# Reshaping a nanobody against a DUF1579 protein

The target is a DUF1579 domain-containing protein from Flavobacteriaceae.

Target sequence: MTKTIDSRFVGKWKGSDEGKVIPGQINFWMMHRKINGTFEIIFETHYEDGTAEQFFETGNWYVIDDVFYEYRESDEQTDAYQFEFLSPQIIQFIEINSDNENLYIFKDYKLIEN

Starting nanobody binder, numbered sequentially like the target: QVQLVESGGGVVQAGGSLRLSCAASGSIAGFSIYAWYRQAPGNVRRLVAAITRITGVTNYEDSVRGRFTISRDNAENTVSLQMNSLKPEDTAIYYCNVSPPVRSSGSGSFSWGQGTQVTVSS

Folding the sequences together gives this model.
């Protein structure tokens, strides 16, 4: 199995879980995937009481057999996603989950760089 | 790696109370959320309650709101779940978790402990 760096994922992207994951909070992110297989991400989490927090994370990303992998340095865990490019600027990710038939889907929207 | 140990489960009559506890060992710097999940037989693991580690903001599944209270002790790196007015449908294995902010649902990639069984008899 060979890790690949698919250049289509590179760049700066934004997205959100749309409040679908944890009741009462919404996460927004700005993701920067680099050609060397690293990423940096800033989360902004909004809570029901109107407060928000920012979090920073780093890690590695790669593709194996058309599955997108995302390794987080903070907890040393790897997430796996099926993906579809809806356009060159919109990636849909579908979480691969061993526990159930419930699908979690989110999107990255490419930011235009100057 | 963070390791998690759940405790406090048991058998209780409907209307009773239990308090679950979870100790996290290892470094949790960069981790933002404690949570409790539960898994009933034949079902998927589902979020019950969450609390932000730094600000203490809580969130609850609708079915437990007003009956369960999540709390944390940052000095001891523990999270607790006070469960009052227990019902037979609360019967499940309860798992704790600590996580960074993630793009995932939190169900597939997290390290899980053995859990603690809660059984509510009618």
């Amino acid at each position: 199995m060979t890790k690949t760096i698919d250049s289509r994922f590179v760049g700066k992207w934004k997205g959100s879980d749309e409040g679908k994951v944890i009741p009462g909070q919404i996460n927004f992110w700005m993701m920067h995937r680099k050609i060397n297989g690293t990423f940096e991400i800033i989360f902004e989490t909004h809570y029901e009481d109107g407060t928000a927090e920012q979090f920073f994370e780093t890690g590695n990303w790669y593709v194996i057999d058309d599955v997108f992998y995302e390794y987080r340095e903070s907890d040393e865990q790897t997430d796996a996603y099926q993906f579809e490019f809806l356009s060159p600027q919109i990636i849909q990710f579908i979480e691969i989950n061993s526990d159930n038939e419930n699908l979690y889907i989110f999107k990255d929207y490419k930011l235009i760089e100057n | 790696q963070v390791q998690l140990v759940e405790s406090g489960g048991g058998v209780v009559q409907a209307g009773g109370s239990l308090r679950l506890s979870c100790a996290a060992s290892g470094s949790i710097a960069g981790f933002s959320i404690y949570a409790w999940y539960r898994q009933a037989p034949g079902n998927v693991r589902r979020l019950v309650a969450a609390i932000t580690r730094i600000t203490g903001v809580t969130n609850y599944e609708d079915s437990v709101r007003g009956r369960f209270t999540i709390s944390r002790d940052n000095a001891e790196n523990t999270v607790s779940l006070q469960m009052n007015s227990l019902k037979p449908e609360d019967t499940a294995i309860y798992y704790c978790n600590v996580s960074p902010p993630v793009r995932s649902s939190g169900s597939g990639s997290f390290s899980w402990g053995q859990g603690t069984q809660v059984t509510v008899s009618s």

Every structure and binding outcome here comes from computation, not experiment.

## CDR2 and the middle of CDR3

Problem: Is binding preserved with the binder swaps arginine in place of Thr52 and methionine in place of Ser104?

Solution: No, predicted binding drops sharply. In the parent, Thr52 rests against target Tyr47, while Ser104 touches target Asp79 and hydrogen-bonds to Tyr81 through the backbone. The new design has no reliable placement, so neither swap can be singled out.

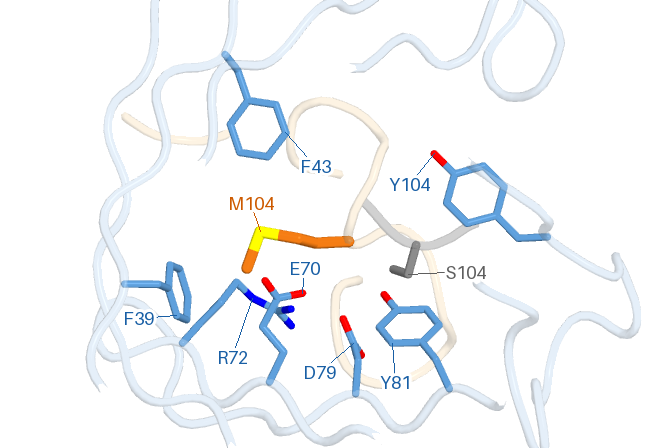
Methionine in place of Ser104 near target Asp79 and Tyr81, with the old side chain gray, the new one orange and target residues blue. Each close-up shows one of several predicted models, with close polar atoms joined by dashes; the description keeps to bonds found in a majority of the models.

Problem: What happens if we combine those two swaps with glutamate in place of Phe110?

Solution: Predicted binding is again far weaker than the parent's. Phe110 only grazes target Arg72, Asp75 and Gln77, and putting a charge there brings no dependable binding arrangement.

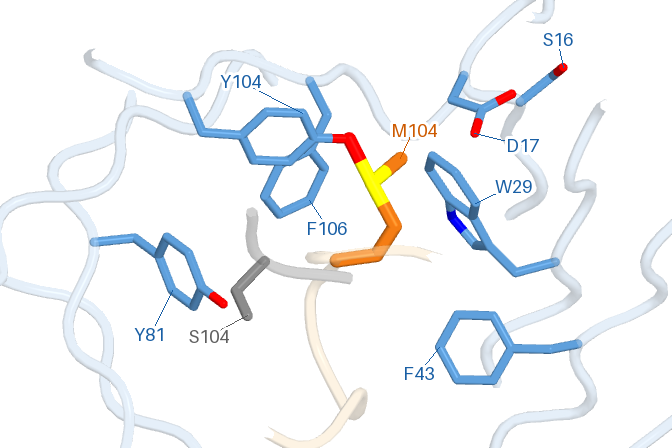
Methionine in place of Ser104, with target Trp29, Phe43 and Tyr81.

Problem: How does predicted affinity change with aspartate in place of Asn59?

Solution: It falls. Asn59 lies against target Pro23 and Gly24. Aspartate is similar in shape but negative, which may suit this acidic target poorly, though the modelled complex is too uncertain to tell.

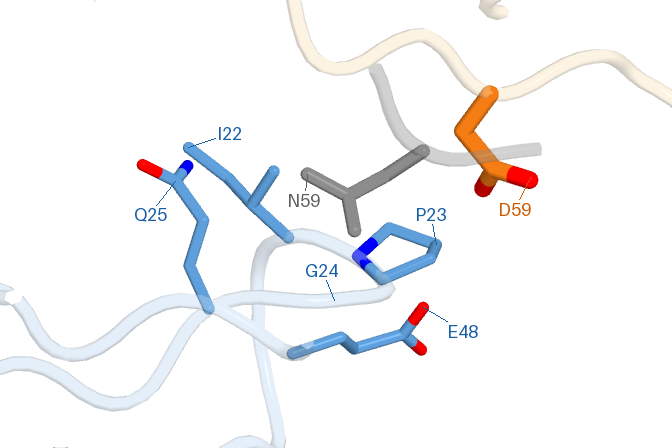
Aspartate in place of Asn59, with target Pro23, Gly24 and Glu48.

Problem: Does binding survive asparagine in place of Arg103 and histidine in place of Ser111?

Solution: No, it is predicted to be much weaker, with no settled pose. Arg103 nestles among target Trp29, Met31, Ile41, Phe43 and Phe106, forming salt bridges with Glu70 and Asp108 despite nearby Arg33. Asparagine lacks both its reach and its charge. Ser111 merely brushes target Gln77, so losing arginine is the likelier cause.

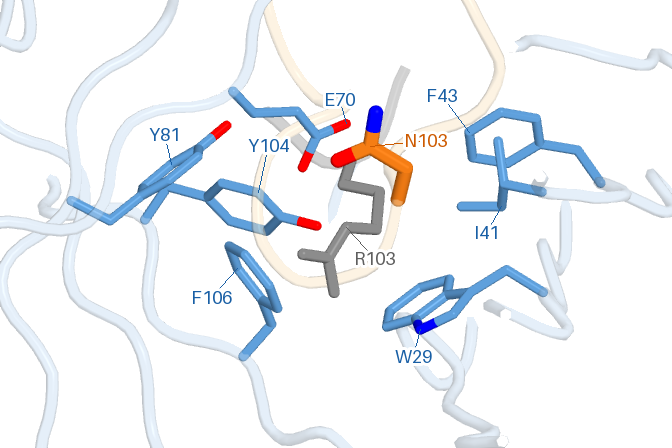
Asparagine in place of Arg103, with target Trp29, Phe43 and Glu70.

Problem: What if we go with aspartate in place of Ser104 and alanine in place of Ser105?

Solution: Modelled binding gets much weaker, and the pose is uncertain. Aspartate could repel target Asp79, while alanine lacks the hydroxyl that Ser105 offers target Glu95. Either might matter.

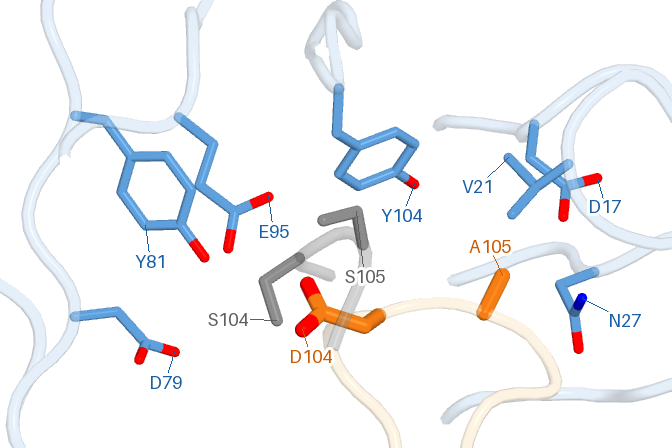
Aspartate in place of Ser104 and alanine in place of Ser105, with target Asp79 and Glu95.

## CDR1 and CDR3

Problem: How does predicted affinity respond to asparagine in place of Ser32 and leucine in place of Pro101?

Solution: It declines. Both parent residues lean on target Phe55, and Pro101 also meets Phe43. Larger side chains may crowd these rings, but no trustworthy pose emerges to check this.

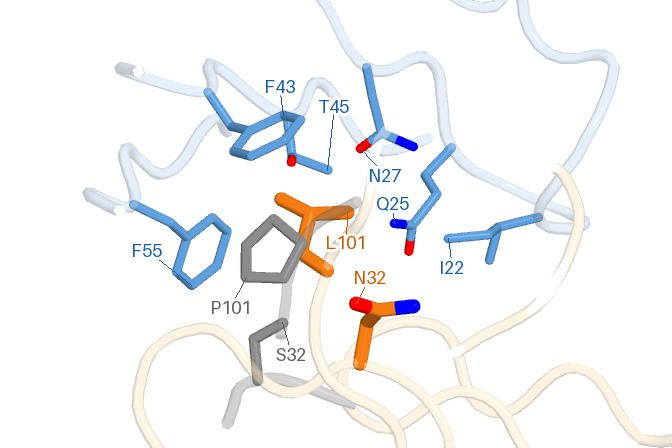
Leucine in place of Pro101 and asparagine in place of Ser32, with target Phe43 and Phe55.

Problem: Is binding preserved with methionine in place of Ser104 alone?

Solution: No, predicted binding is greatly reduced, with no credible placement. In this parent, replacing the small serine beside target Asp79 and Tyr81 is enough for a large loss. The first two designs therefore say little about their other swaps.

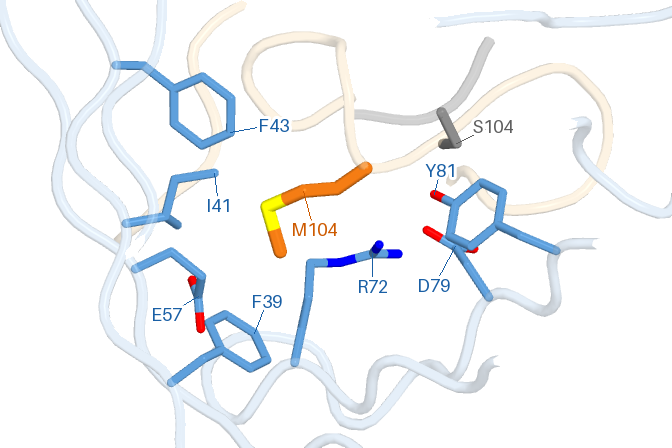
Methionine in place of Ser104, with target Arg72, Asp79 and Tyr81.

Problem: What happens with tyrosine in place of Arg103 and asparagine in place of Ser104?

Solution: Binding is expected to be far weaker, and the pose is unresolved. Tyrosine might suit the target's aromatic residues but cannot form salt bridges with Glu70 and Asp108. The neighboring swap could also contribute.

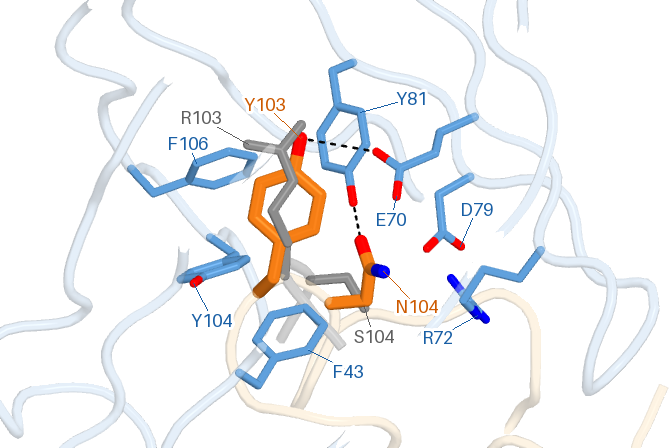
Tyrosine in place of Arg103 and asparagine in place of Ser104, with target Glu70 and Tyr81.

Problem: What does leucine in place of Ile33 do to predicted affinity?

Solution: It rises. Ile33 only skims target Ile22 and Gln25, whereas leucine settles against Ile22. Its different branching probably gives a better hydrophobic fit. This design becomes the parent.

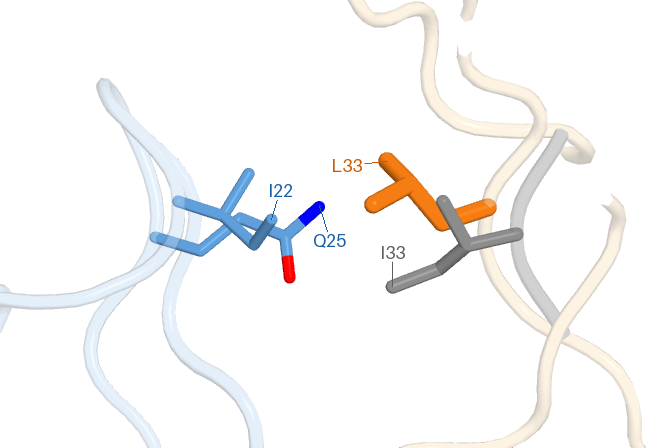
Leucine in place of Ile33, with target Ile22 and Gln25.

Problem: Is binding preserved with asparagine in place of Ser105, arginine in place of Gly106 and proline in place of Gly108?

Solution: No, the prediction is weaker. Asn105 keeps the backbone hydrogen bond to target Glu95 but loses serine's second one. Arg106 gains salt bridges with target Asp79 and Glu95, although it approaches Arg72, and Pro108 makes no lasting contact. The binder shifts, and its Phe31 leaves target Ser74 and Asp75. New salt bridges evidently need not mean a net gain.

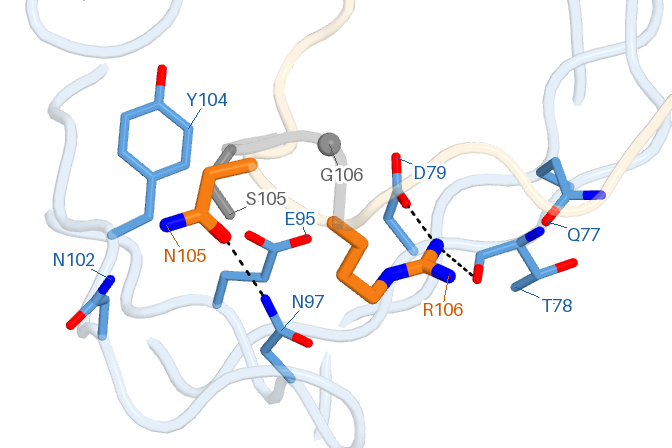
Asparagine in place of Ser105 and arginine in place of Gly106, with target Asp79 and Glu95.

## CDR2 and the flanks of CDR3

Problem: What if we go with arginine in place of both Thr52 and Pro100?

Solution: Predicted binding improves. Arg52 retains the contact with target Tyr47, adding a salt bridge to Asp49 and a hydrogen bond to Thr51. Where proline simply touched target Asp75, Arg100 pairs with Asp75 and Glu57 and hydrogen-bonds to Ser74, despite nearby Arg72.

The binder shifts, losing Leu33's contact with target Ile22 while its Arg103 gains a backbone hydrogen bond to target Tyr81. Charge matching plausibly explains the gain, though the swaps share the credit. Both carry forward.

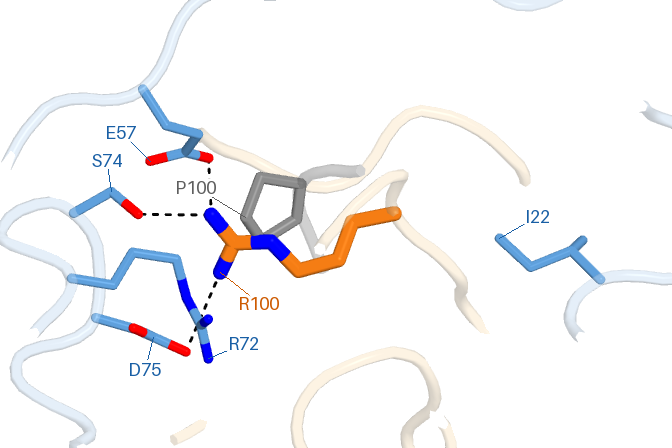
Arginine in place of Pro100, with target Glu57, Ser74 and Asp75.

Problem: How does predicted affinity change with proline in place of Arg100 and tyrosine in place of Arg103?

Solution: It falls steeply, leaving no convincing pose. The design removes two positive charges that paired with four target carboxylates: Glu57, Asp75, Glu70 and Asp108.

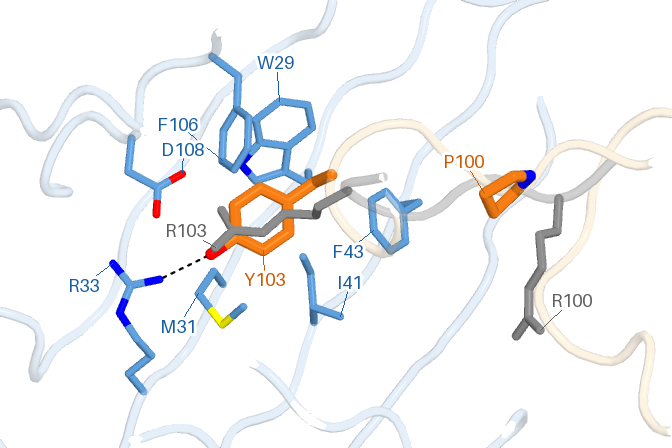
Tyrosine in place of Arg103 and proline in place of Arg100, with target Trp29, Phe43 and Asp108.

Problem: Does binding hold with leucine in place of Arg100 and phenylalanine in place of Pro101?

Solution: No, it is predicted to weaken greatly. Leucine cannot pair with target Glu57 or Asp75, and phenylalanine frees the backbone that proline constrained beside target Phe43 and Phe55. Without a reliable pose, both explanations remain tentative.

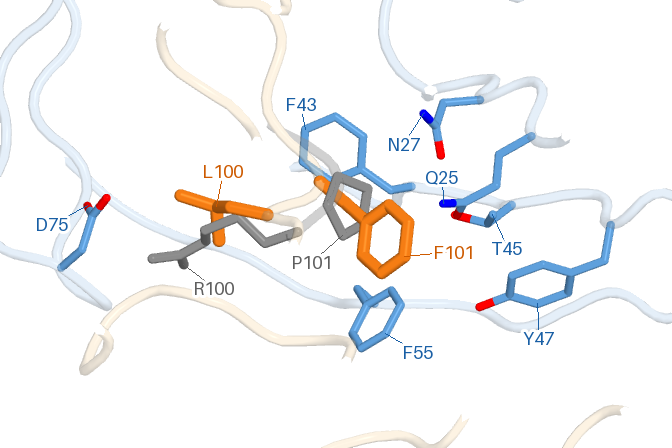
Phenylalanine in place of Pro101 and leucine in place of Arg100, with target Phe43, Phe55 and Asp75.

Problem: What happens with arginine in place of Ile54 and glutamate in place of Phe110?

Solution: Modelled binding gets stronger. Ile54 has no persistent contact, but arginine reaches target Phe55 and hydrogen-bonds to the backbone of Gln54. Glu110 gives up the contacts phenylalanine makes in this parent with target Val21, Ile22 and Pro23. That suggests Arg54 drives the gain, though it is untested alone. Both swaps join the parent.

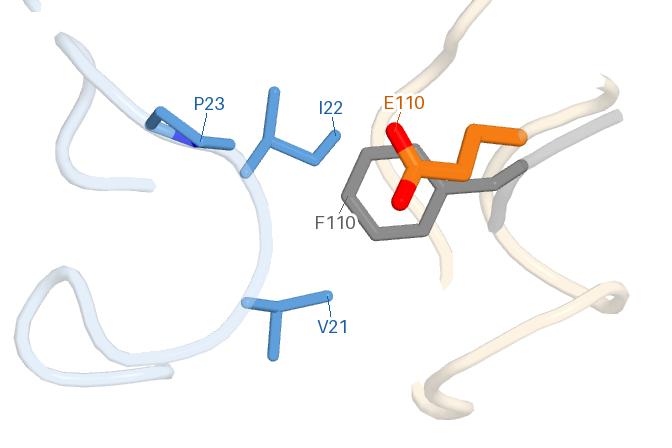
Glutamate in place of Phe110, with target Val21, Ile22 and Pro23.

## Around the center of CDR3

Problem: What becomes of predicted affinity with threonine in place of Arg52 and glycine in place of Ser104?

Solution: It drops sharply. Thr52 loses arginine's contacts with target Tyr47, Asp49 and Thr51. Gly104 makes a backbone hydrogen bond to target Tyr81, where serine now has only glancing contacts. The binder shifts, its Arg54 moving to target Tyr47 and Asp49, and both Arg54 and Ser32 leave target Phe55. A lost anchor or a looser loop could be responsible.

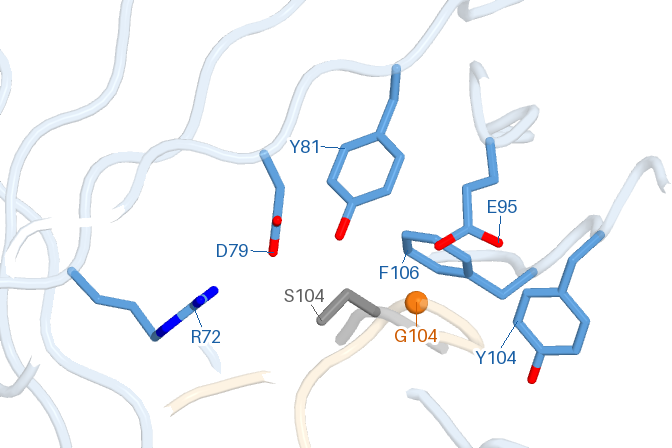
Glycine in place of Ser104, with target Asp79, Tyr81 and Glu95.

Problem: Is binding preserved with threonine in place of Val102, methionine in place of Ser104 and alanine in place of Ser109?

Solution: Preserved and improved, by prediction. Met104 lies against target Asp79, Tyr81 and Glu95, which serine only grazed. Thr102 loosens valine's contact with target Arg72, and Ala109, like serine, just brushes target Val21 and Ile22. Methionine alone hurt the starting design, so the shifted pose or the accompanying swaps may be what accommodates it. All three carry forward.

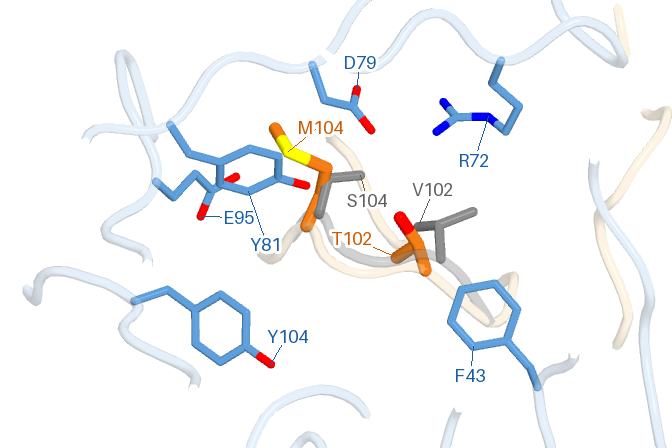
Methionine in place of Ser104 and threonine in place of Val102, with target Arg72, Asp79 and Tyr81.

Problem: What if we go with lysine in place of Ser27, tyrosine in place of Pro101 and serine in place of Gly106?

Solution: Predicted binding gets much weaker. Lys27 gains a salt bridge to target Glu76, Tyr101 keeps proline's contacts and hydrogen-bonds to target Glu57, and Ser106 adds little. However, binder Arg103 loses its backbone bond to target Tyr81, and binder Ser105 leaves target Val21. The contacts hardly explain so large a loss; proline may be needed to shape the loop.

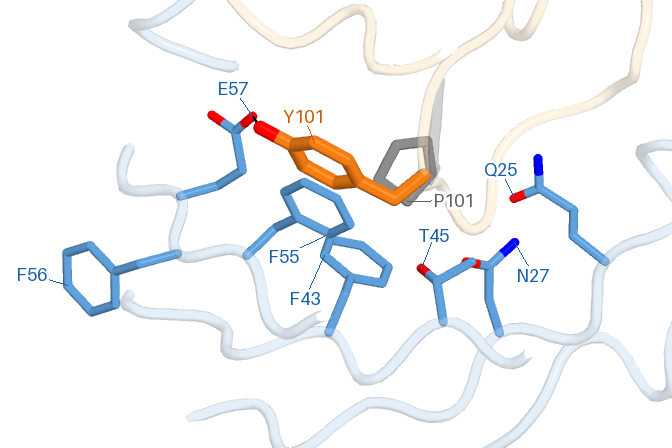
Tyrosine in place of Pro101, with target Phe43, Phe55 and Glu57.

## What this target wants

The best design carries Leu33, Arg52, Arg54, Arg100, Thr102, Met104, Ala109 and Glu110. Its interface is confidently modelled, and it is predicted to bind far better than the start.

Final sequence: QVQLVESGGGVVQAGGSLRLSCAASGSIAGFSLYAWYRQAPGNVRRLVAAIRRRTGVTNYEDSVRGRFTISRDNAENTVSLQMNSLKPEDTAIYYCNVSRPTRMSGSGAESWGQGTQVTVSS

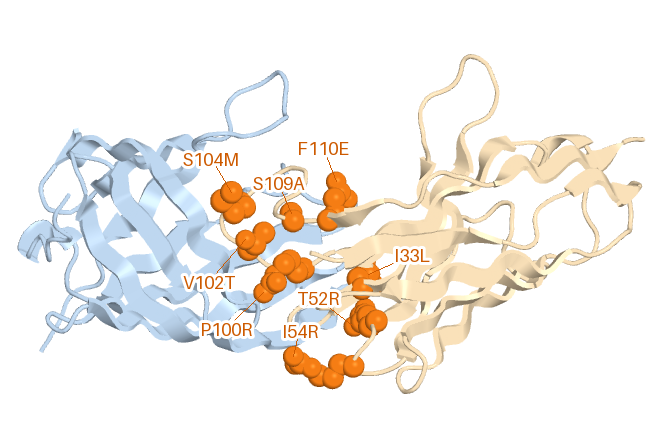
The whole final complex, with the target pale blue, the binder pale orange and side chains that differ from the start as orange spheres.

The predictions favor long, positive side chains at particular binder positions. Arg103 reaches past the target's hydrophobic residues to Glu70 and Asp108. Arg100 pairs with target Glu57 and Asp75, Arg52 pairs with target Asp49, and Arg54 lies along target Phe55.

They also favor compact Pro101 and Ser32 against target Phe55, and Ser105 hydrogen-bonding to target Glu95. Binder position 104 depends on context, with methionine favored only in the later combination.

The predictions discourage aspartate at binder position 59, and every design replacing Arg103, Pro101 or Ser105 scores worse, though always alongside other swaps. Above all, they argue against adding salt bridges at the expense of contacts that already hold the loops in place.